# Substitutions in a minibinder against a Maritalea DUF2218 protein

The target was a DUF2218 domain-containing protein from Maritalea.

Target sequence: MKRSTAIFKTEKGERYLGQLVKHFAHKIDAAYEGDKGYIKFEFGTVNLNADHQGLNMLIDALDQEALDRTKKVTENHLVRFAFREELESLDWEDFSFNA

Starting minibinder: MSNEELIKEIKKLFKEMEDIVDKAVEKGEPVSKEERKVLKKLMKRARKLIKKIKPDSEAVKEIIEKFKKFSRIFKRMLKVDENALELEERLKKR

The predicted pose of the binder on its target:
Amino acid sequence: MKRSTAIFKTEKGERYLGQLVKHFAHKIDAAYEGDKGYIKFEFGTVNLNADHQGLNMLIDALDQEALDRTKKVTENHLVRFAFREELESLDWEDFSFNA
Amino acid sequence: MSNEELIKEIKKLFKEMEDIVDKAVEKGEPVSKEERKVLKKLMKRARKLIKKIKPDSEAVKEIIEKFKKFSRIFKRMLKVDENALELEERLKKR
Repeated sequence: MKRSTAIFKTEKGERYLGQLVKHFAHKIDAAYEGDKGYIKFEFGTVNLNADHQGLNMLIDALDQEALDRTKKVTENHLVRFAFREELESLDWEDFSFNA
Repeated sequence: MSNEELIKEIKKLFKEMEDIVDKAVEKGEPVSKEERKVLKKLMKRARKLIKKIKPDSEAVKEIIEKFKKFSRIFKRMLKVDENALELEERLKKR
């Protein structure tokens, strides 16, 4: 298992959380309630939490390829939704739990 | 405590935290509620020690920033994990 985390610093974290989850919910297992949500892609899971700093994201995936794919799908959609804030990319921080 | 001693102790605390999470990830199990309590206590101790480091050289200042970064990222992971578990429980709807 591989993990990675990022934050999109914004005052609109809960709005983007809902927007992102709703986009996928008609296709795959995805749900949200207020400031909490998840998206379960076949290749990886994104857990999301909005707070005063912004939208926190945590990815779980089986391997590095799946991790990178989940990063790309999540980031690309968020960049499109947040075009007015000029988001270009996220700073993903990978975890190296147990080699 | 000297800067050297503080840095050594903080590294030890971070290693203990990583070991706890490593065990859960290896088993494919979430970190337990009791383990989260331990992790939060270790993080609190580490943050207190970081504040005691005297930033008396560029090398020490870089080490402080690396410790602060680790602390922030690890805390974010714990927060999101906790929120994910809460949401999962609510959606099962008992």

All structures and binding changes described here were computational predictions, and none was confirmed by measurement.

## Design 1: p.Ile50Ala and p.Ile73Phe

Binder Ile50, in helix 2, had no consistent target contact, while Ile73, in helix 3, lay against target Glu93 and Phe95. The pair was predicted to underperform the incumbent, the starting design, by a wide margin. No reliable binding mode emerged. Alanine may have weakened the helical bundle, or phenylalanine crowded the interface.

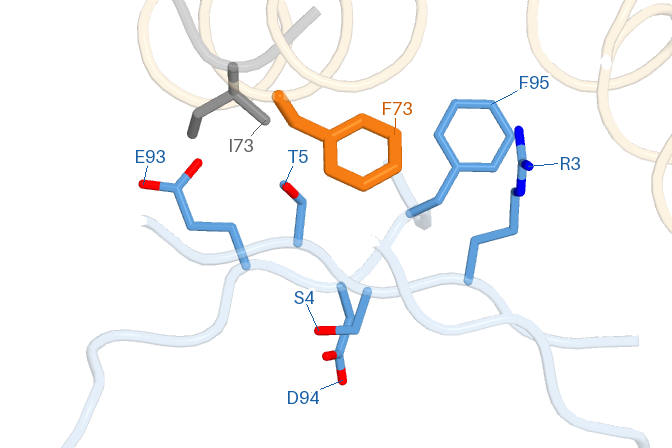
p.Ile73Phe near target Arg3, Thr5, Glu93 and Phe95, with the old side chain gray, the new one orange and target residues blue. Each close-up shows one of several predicted models, with close polar atoms joined by dashes; the discussion ignores those that don't recur across predictions.

## Design 2: p.Glu18Lys and p.Arg76Val

Glu18, in helix 1, grazed target Phe97, and Arg76, in helix 3, stretched across target strand residues Thr5, Ala6, Ile7 and Asn56. This variant's predicted grip was looser than the incumbent's. Lys18 only brushed target Phe95 and Ser96, and Val76 kept just Ile7, suggesting that valine was too short to span that surface.

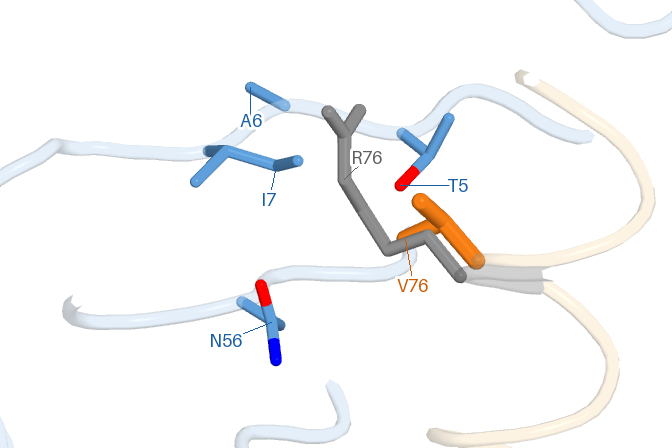
p.Arg76Val with target Thr5, Ala6, Ile7 and Asn56.

## Design 3: p.Arg76Thr, p.Asn83Ser and p.Leu87Arg

Besides Arg76, this changed Asn83, which hydrogen-bonded to target Lys36 and touched Asn49, and Leu87, which rested on target Lys36, Gly37 and Tyr38. Modelling placed the design far below the incumbent, without a dependable pose. Shortening residue 76 and putting a positive charge beside target Lys36 were both plausible causes.

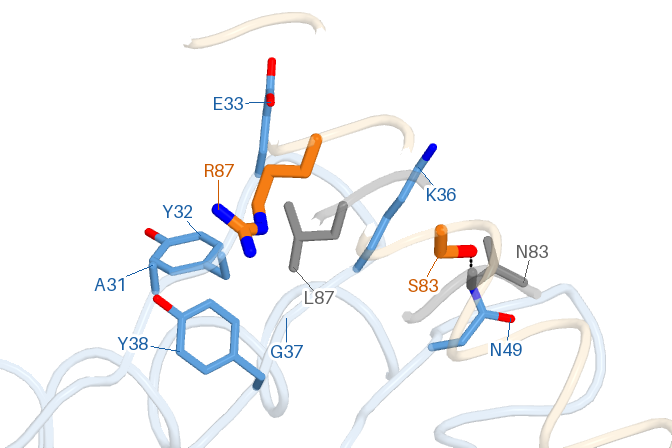
p.Leu87Arg and p.Asn83Ser with target Glu33, Lys36, Tyr38 and Asn49.

## Design 4: p.Asp22Arg, p.Asn83Ala and p.Ala84Lys

Asp22, in helix 1, touched target Phe97 and hydrogen-bonded to the Asn98 backbone. In helix 3, Asn83 met target Lys36 and Asn49, and Ala84 met Asn47. With these substitutions, binding was expected to strengthen, and the design became the incumbent.

Arg22 kept Phe97, Ala83 kept Lys36 and Asn49, and Lys84 kept Asn47, but both hydrogen bonds disappeared. The contacts did not explain the gain, although alanine's preference for helices may have contributed.

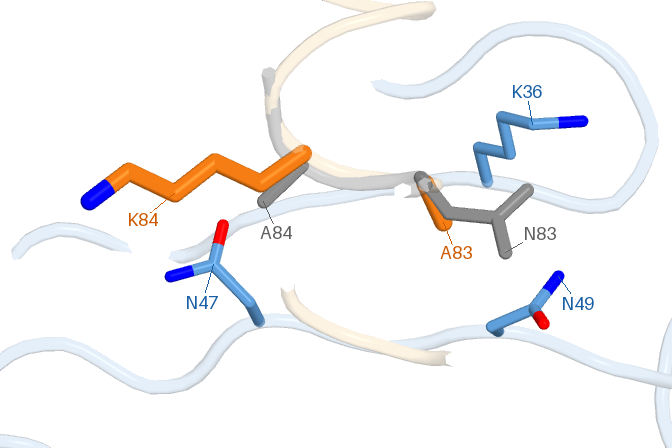
p.Asn83Ala and p.Ala84Lys with target Lys36, Asn47 and Asn49.

## Design 5: p.Ile73Phe and p.Met77Thr

Ile73 lay on target Glu93 and Phe95, and Met77, a turn further along, nestled among target Arg3, Leu58 and Phe95. Against the incumbent, the prediction was much poorer. Phe73 added target Arg3 and Thr5, but Thr77 lost Phe95 and hardly reached Arg3 or Leu58. A short, polar threonine probably could not fill the space that methionine had occupied, though Phe73 may also have cost something.

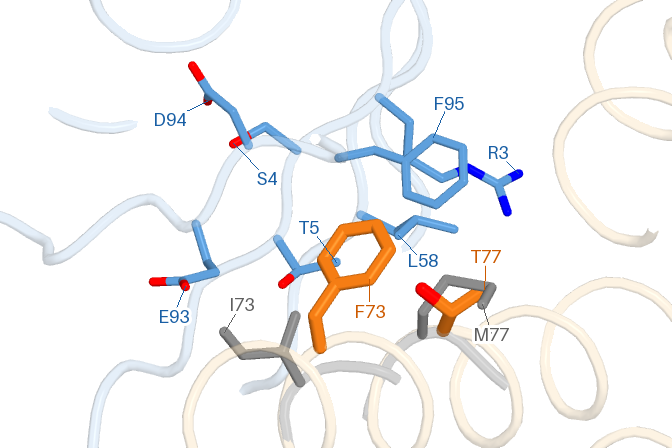
p.Ile73Phe and p.Met77Thr with target Arg3, Thr5, Leu58, Glu93 and Phe95.

## Design 6: p.Asp19Lys and p.Lys66Arg

Neither Asp19, in helix 1, nor Lys66, in helix 3, engaged the target consistently. The modelled grip was about as tight as before, and the incumbent stayed. The new residues also remained clear of the target, which probably explained why even a charge reversal mattered little.

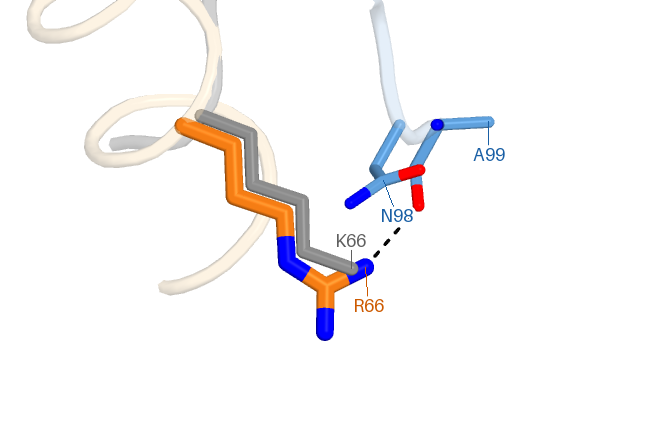
p.Lys66Arg with target Asn98 and Ala99.

## Design 7: p.Phe74Tyr and p.Ala83Leu

In helix 3, Phe74 skimmed target Phe95, and Ala83 sat against target Lys36 and Asn49. The calculation put this pair far below the incumbent. Tyr74 settled onto Phe95 and Leu83 kept alanine's partners, but binder Glu86 lost its salt bridge to target Lys36. The bulkier leucine may have pushed that pair apart.

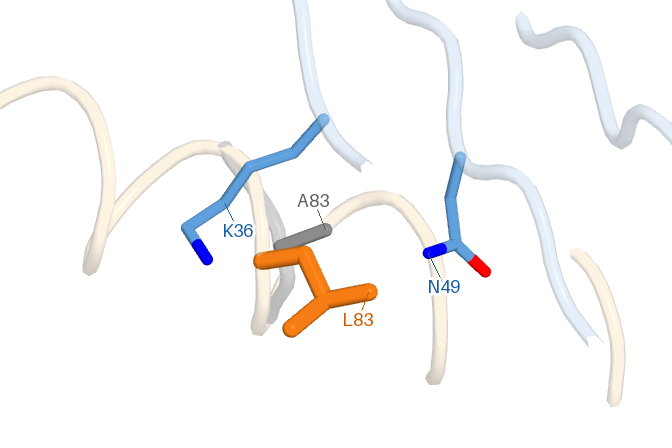
p.Ala83Leu with target Lys36 and Asn49.

## Design 8: p.Val80Ser, p.Asp81Trp and p.Glu86Tyr

Val80 sat on target Asn47, Asn56 and Leu58, while Asp81 and Glu86 formed salt bridges with target Arg3 and Lys36, respectively. Once all three were replaced, binding was predicted to weaken sharply. Ser80 retained only Leu58, Trp81 merely grazed Leu58, and Tyr86 touched Lys36 with no charge to offer it. Losing both bridges along with valine's packing was the likely cause.

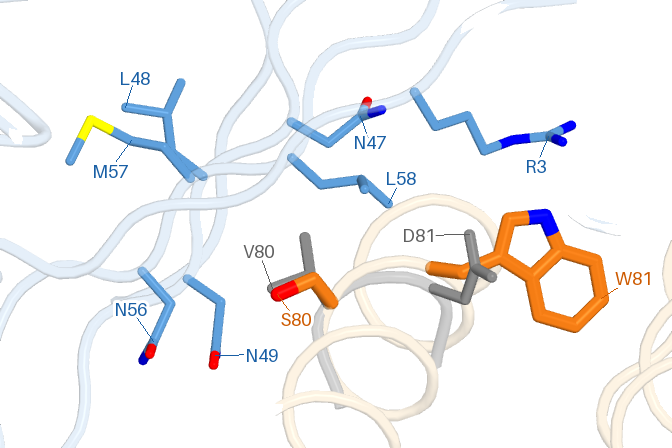
p.Val80Ser and p.Asp81Trp with target Arg3, Asn47, Asn56 and Leu58.

## Design 9: p.Ala83Val and p.Arg90Trp

Ala83 touched target Lys36 and Asn49; Arg90, late in helix 3, lay against target Glu33 and near the like charge of Lys36. The pair was predicted to underperform the incumbent. Val83 and Trp90 kept the same packing partners. Valine, like leucine, may have been too large at 83, and tryptophan could not complement the charge of Glu33.

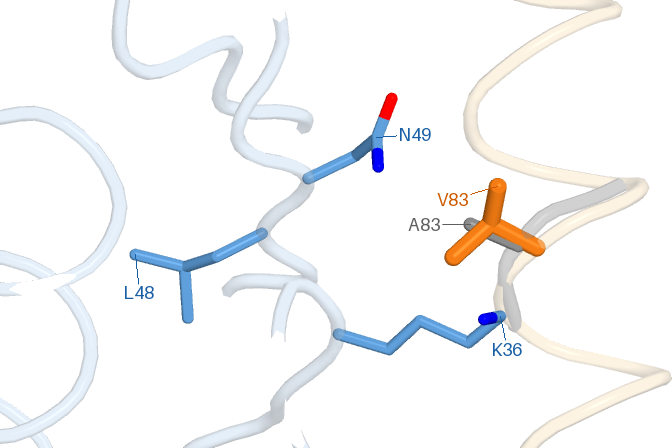
p.Ala83Val with target Lys36, Leu48 and Asn49.

## Design 10: p.Phe74Leu and p.Leu91Glu

Both original residues made only glancing contacts, Phe74 with target Phe95 and Leu91 with target Ala31 and Tyr38. The predicted grip was essentially unchanged, so neither substitution was kept. Leu74 fell out of contact and Glu91 remained marginal, suggesting that the old side chains had contributed little.

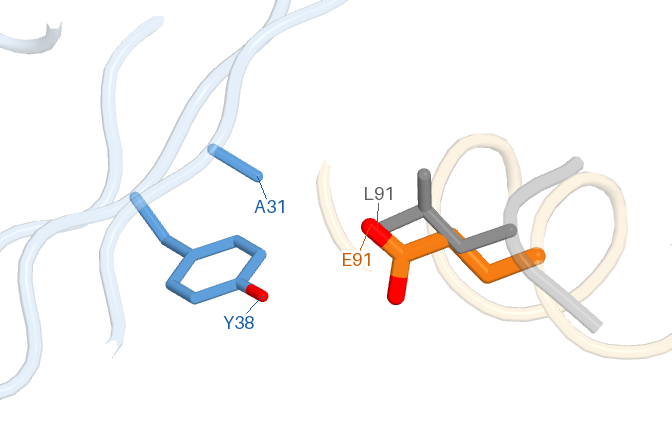
p.Leu91Glu with target Ala31 and Tyr38.

## Design 11: p.Glu18Leu and p.Arg76His

Glu18 brushed target Ser96 and Phe97, while Arg76 covered target Thr5, Ala6, Ile7 and Asn56. Modelling placed this design below the incumbent. Leu18 made fuller contact with Phe97, but His76 only grazed target Gln53 and Asn56. The loss of arginine's reach apparently outweighed any benefit from the new hydrophobic contact.

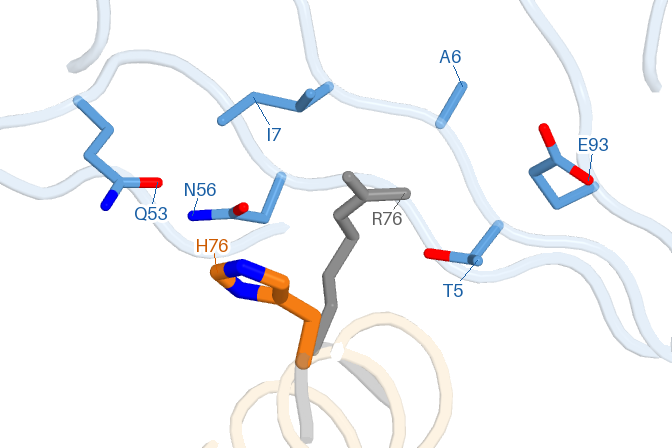
p.Arg76His with target Thr5, Ala6, Ile7, Gln53 and Asn56.

## Design 12: p.Phe74Tyr and p.Glu86Asp

Phe74 lay at the edge of target Phe95, and Glu86 was paired with target Lys36. With both substitutions, binding was expected to strengthen, making this the new incumbent.

Tyr74 packed against Phe95, Asp86 preserved the salt bridge, and binder Leu87 gained target Glu33. Better aromatic packing or a shorter, less mobile acid could each have helped. Tyrosine's presence here also pointed to Leu83 as the likelier liability in design 7.

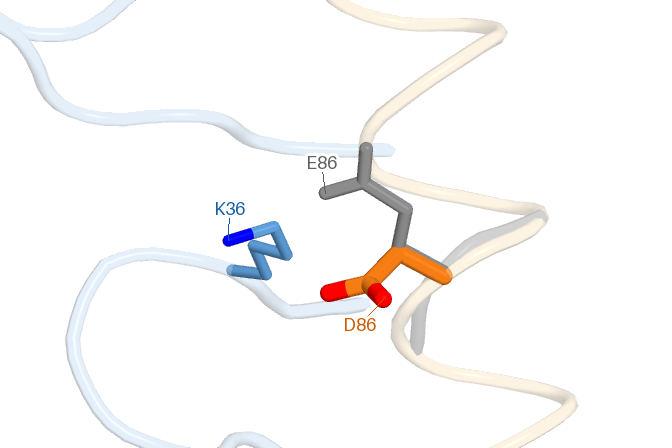
p.Glu86Asp with target Lys36.

## Design 13: p.Arg22Tyr and p.Leu87Ile

Arg22 rested on target Phe97, and Leu87 on target Glu33, Lys36, Gly37 and Tyr38. The pair was predicted to fall short of the incumbent. Tyr22 kept Phe97, and Ile87 kept all of leucine's partners while adding target Tyr32, so the contacts offered no explanation. Isoleucine's branching near the backbone may have suited the helix less well.

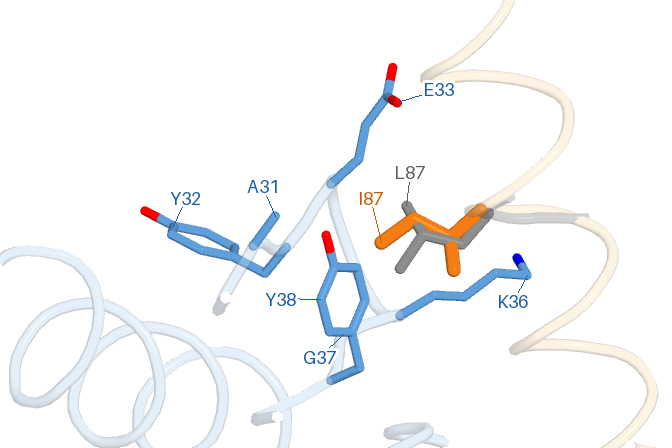
p.Leu87Ile with target Tyr32, Glu33, Lys36, Gly37 and Tyr38.

## Design 14: p.Leu87Asn and p.Arg90Ala

Leu87 covered the target strands around Lys36 and Tyr38, and Arg90 lay beside it on target Glu33. This variant's computed grip was much looser. Asn87 barely reached Glu33 and Tyr38, Ala90 made no lasting contact, and binder Arg94 lost its salt bridge to Glu33. Smaller side chains seemed to release this end of helix 3.

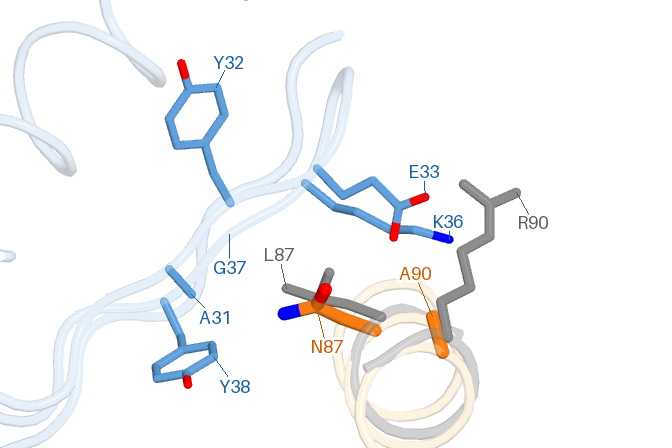
p.Leu87Asn and p.Arg90Ala with target Glu33, Lys36, Gly37 and Tyr38.

## Design 15: p.Arg76Met and p.Lys79Glu

Arg76 spanned target Thr5, Ala6, Ile7 and Asn56, while Lys79 touched target Asn49 and formed a salt bridge with Asp51. The prediction put the pair far below the incumbent. Met76 kept all but Ala6, whereas Glu79 brought a negative charge next to Asp51. Turning attraction into repulsion was probably the larger cost, although arginine's loss may have added to it.

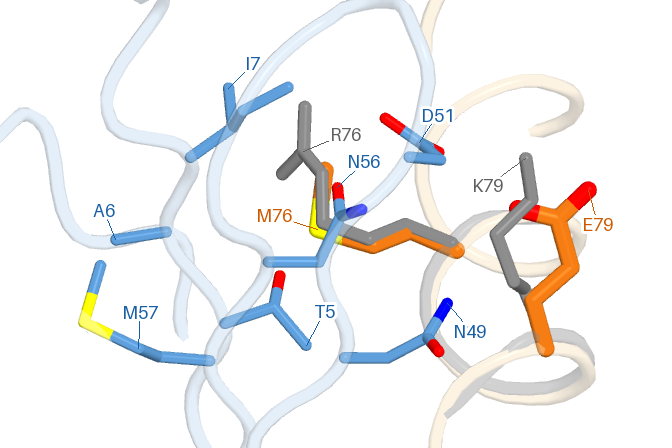
p.Arg76Met and p.Lys79Glu with target Thr5, Ile7, Asn49, Asp51 and Asn56.

## Design 16: p.Glu18Lys and p.Asp81Glu

Glu18 lightly touched target Ser96 and Phe97, and Asp81 was paired with target Arg3. With these substitutions, binding was predicted to strengthen, and both passed into the incumbent.

Lys18 brushed the target's tail from Ser96 to Ala99, and Glu81 kept the salt bridge. The longer acid may have met Arg3 more comfortably, or lysine may have suited the negatively charged C-terminus. Since Lys18 was also in design 2, Val76 looked the likelier cause of that decline.

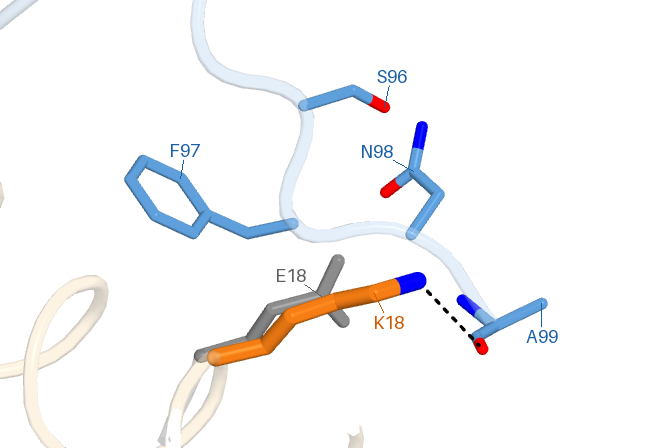
p.Glu18Lys with target Ser96, Phe97, Asn98 and Ala99.

## Design 17: p.Glu26Asp and p.Ile73Phe

Glu26, in helix 1, grazed target Met1, and Ile73 lay on target Glu93 and Phe95. The pair was predicted to underperform the incumbent.

Asp26 remained peripheral, while Phe73 spread over target Arg3 to Thr5 and Glu93 to Phe95. Meanwhile, binder Met77 lost Phe95, Val21 shifted from Phe97 to Phe95, and Arg72 replaced Lys69 in the bridge to Glu93. The ring probably displaced the target's tail, gaining contacts at its neighbours' expense.

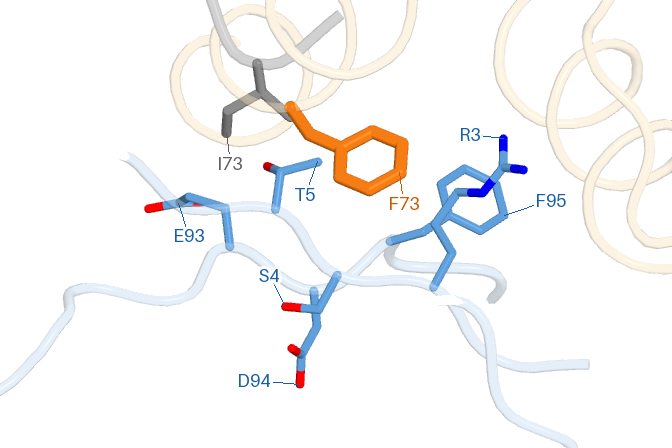
p.Ile73Phe with target Arg3, Ser4, Thr5, Glu93, Asp94 and Phe95.

## Design 18: p.Val25Met and p.Leu91Ile

Val25, in helix 1, touched target Met1, Arg3 and Phe97; Leu91 skimmed target Ala31 and Tyr38. The predicted grip was neither appreciably tighter nor looser, and the incumbent stayed. Met25 added target Lys2 and Ile91 remained marginal, suggesting that both sites had some latitude.

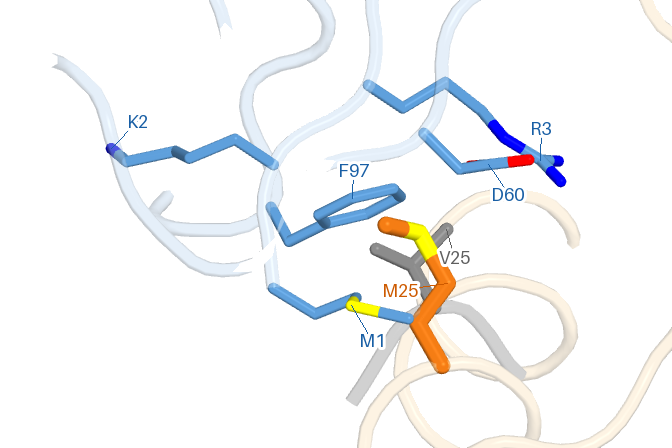
p.Val25Met with target Met1, Lys2, Arg3 and Phe97.

## The final design and what the target favored

Design 16 was the best overall, with a confidently modelled interface and far stronger predicted binding than the start. It carried p.Glu18Lys, p.Asp22Arg, p.Phe74Tyr, p.Asp81Glu, p.Asn83Ala, p.Ala84Lys and p.Glu86Asp.

Final sequence: MSNEELIKEIKKLFKEMKDIVRKAVEKGEPVSKEERKVLKKLMKRARKLIKKIKPDSEAVKEIIEKFKKFSRIYKRMLKVEEAKLDLEERLKKR

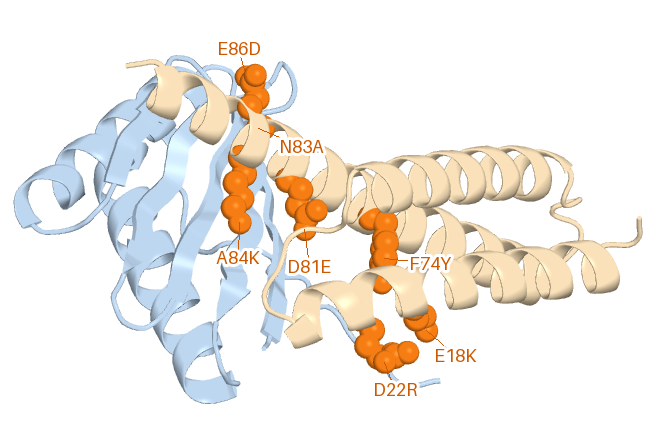
The final complex, with the target pale blue, the binder pale orange and side chains that differ from the start as orange spheres.

Because substitutions always came in groups, individual preferences remained inferences. The predictions favored helix 3 lying across the target's strands, with a long arginine at binder position 76, hydrophobic Met77 and Val80 on target Leu58, a small alanine at 83, and Leu87 over target Lys36 and Tyr38. Binder Ile73 and Tyr74 held target Phe95, while Val21, Arg22 and Val25 in helix 1 held Phe97.

They also favored matched charges: binder Lys69 with target Glu93, Lys79 with Asp51, Glu81 with Arg3, Asp86 with Lys36, and Arg90 and Arg94 near Glu33. Binder positions 19, 66 and 91 appeared tolerant.

The predictions argued against phenylalanine at binder position 73, replacing Arg76, bulk at 83, polar residues at 77, 80 or 87, and removing or reversing the paired charges. They favored a close fit and complementary charge over simply touching more of the target.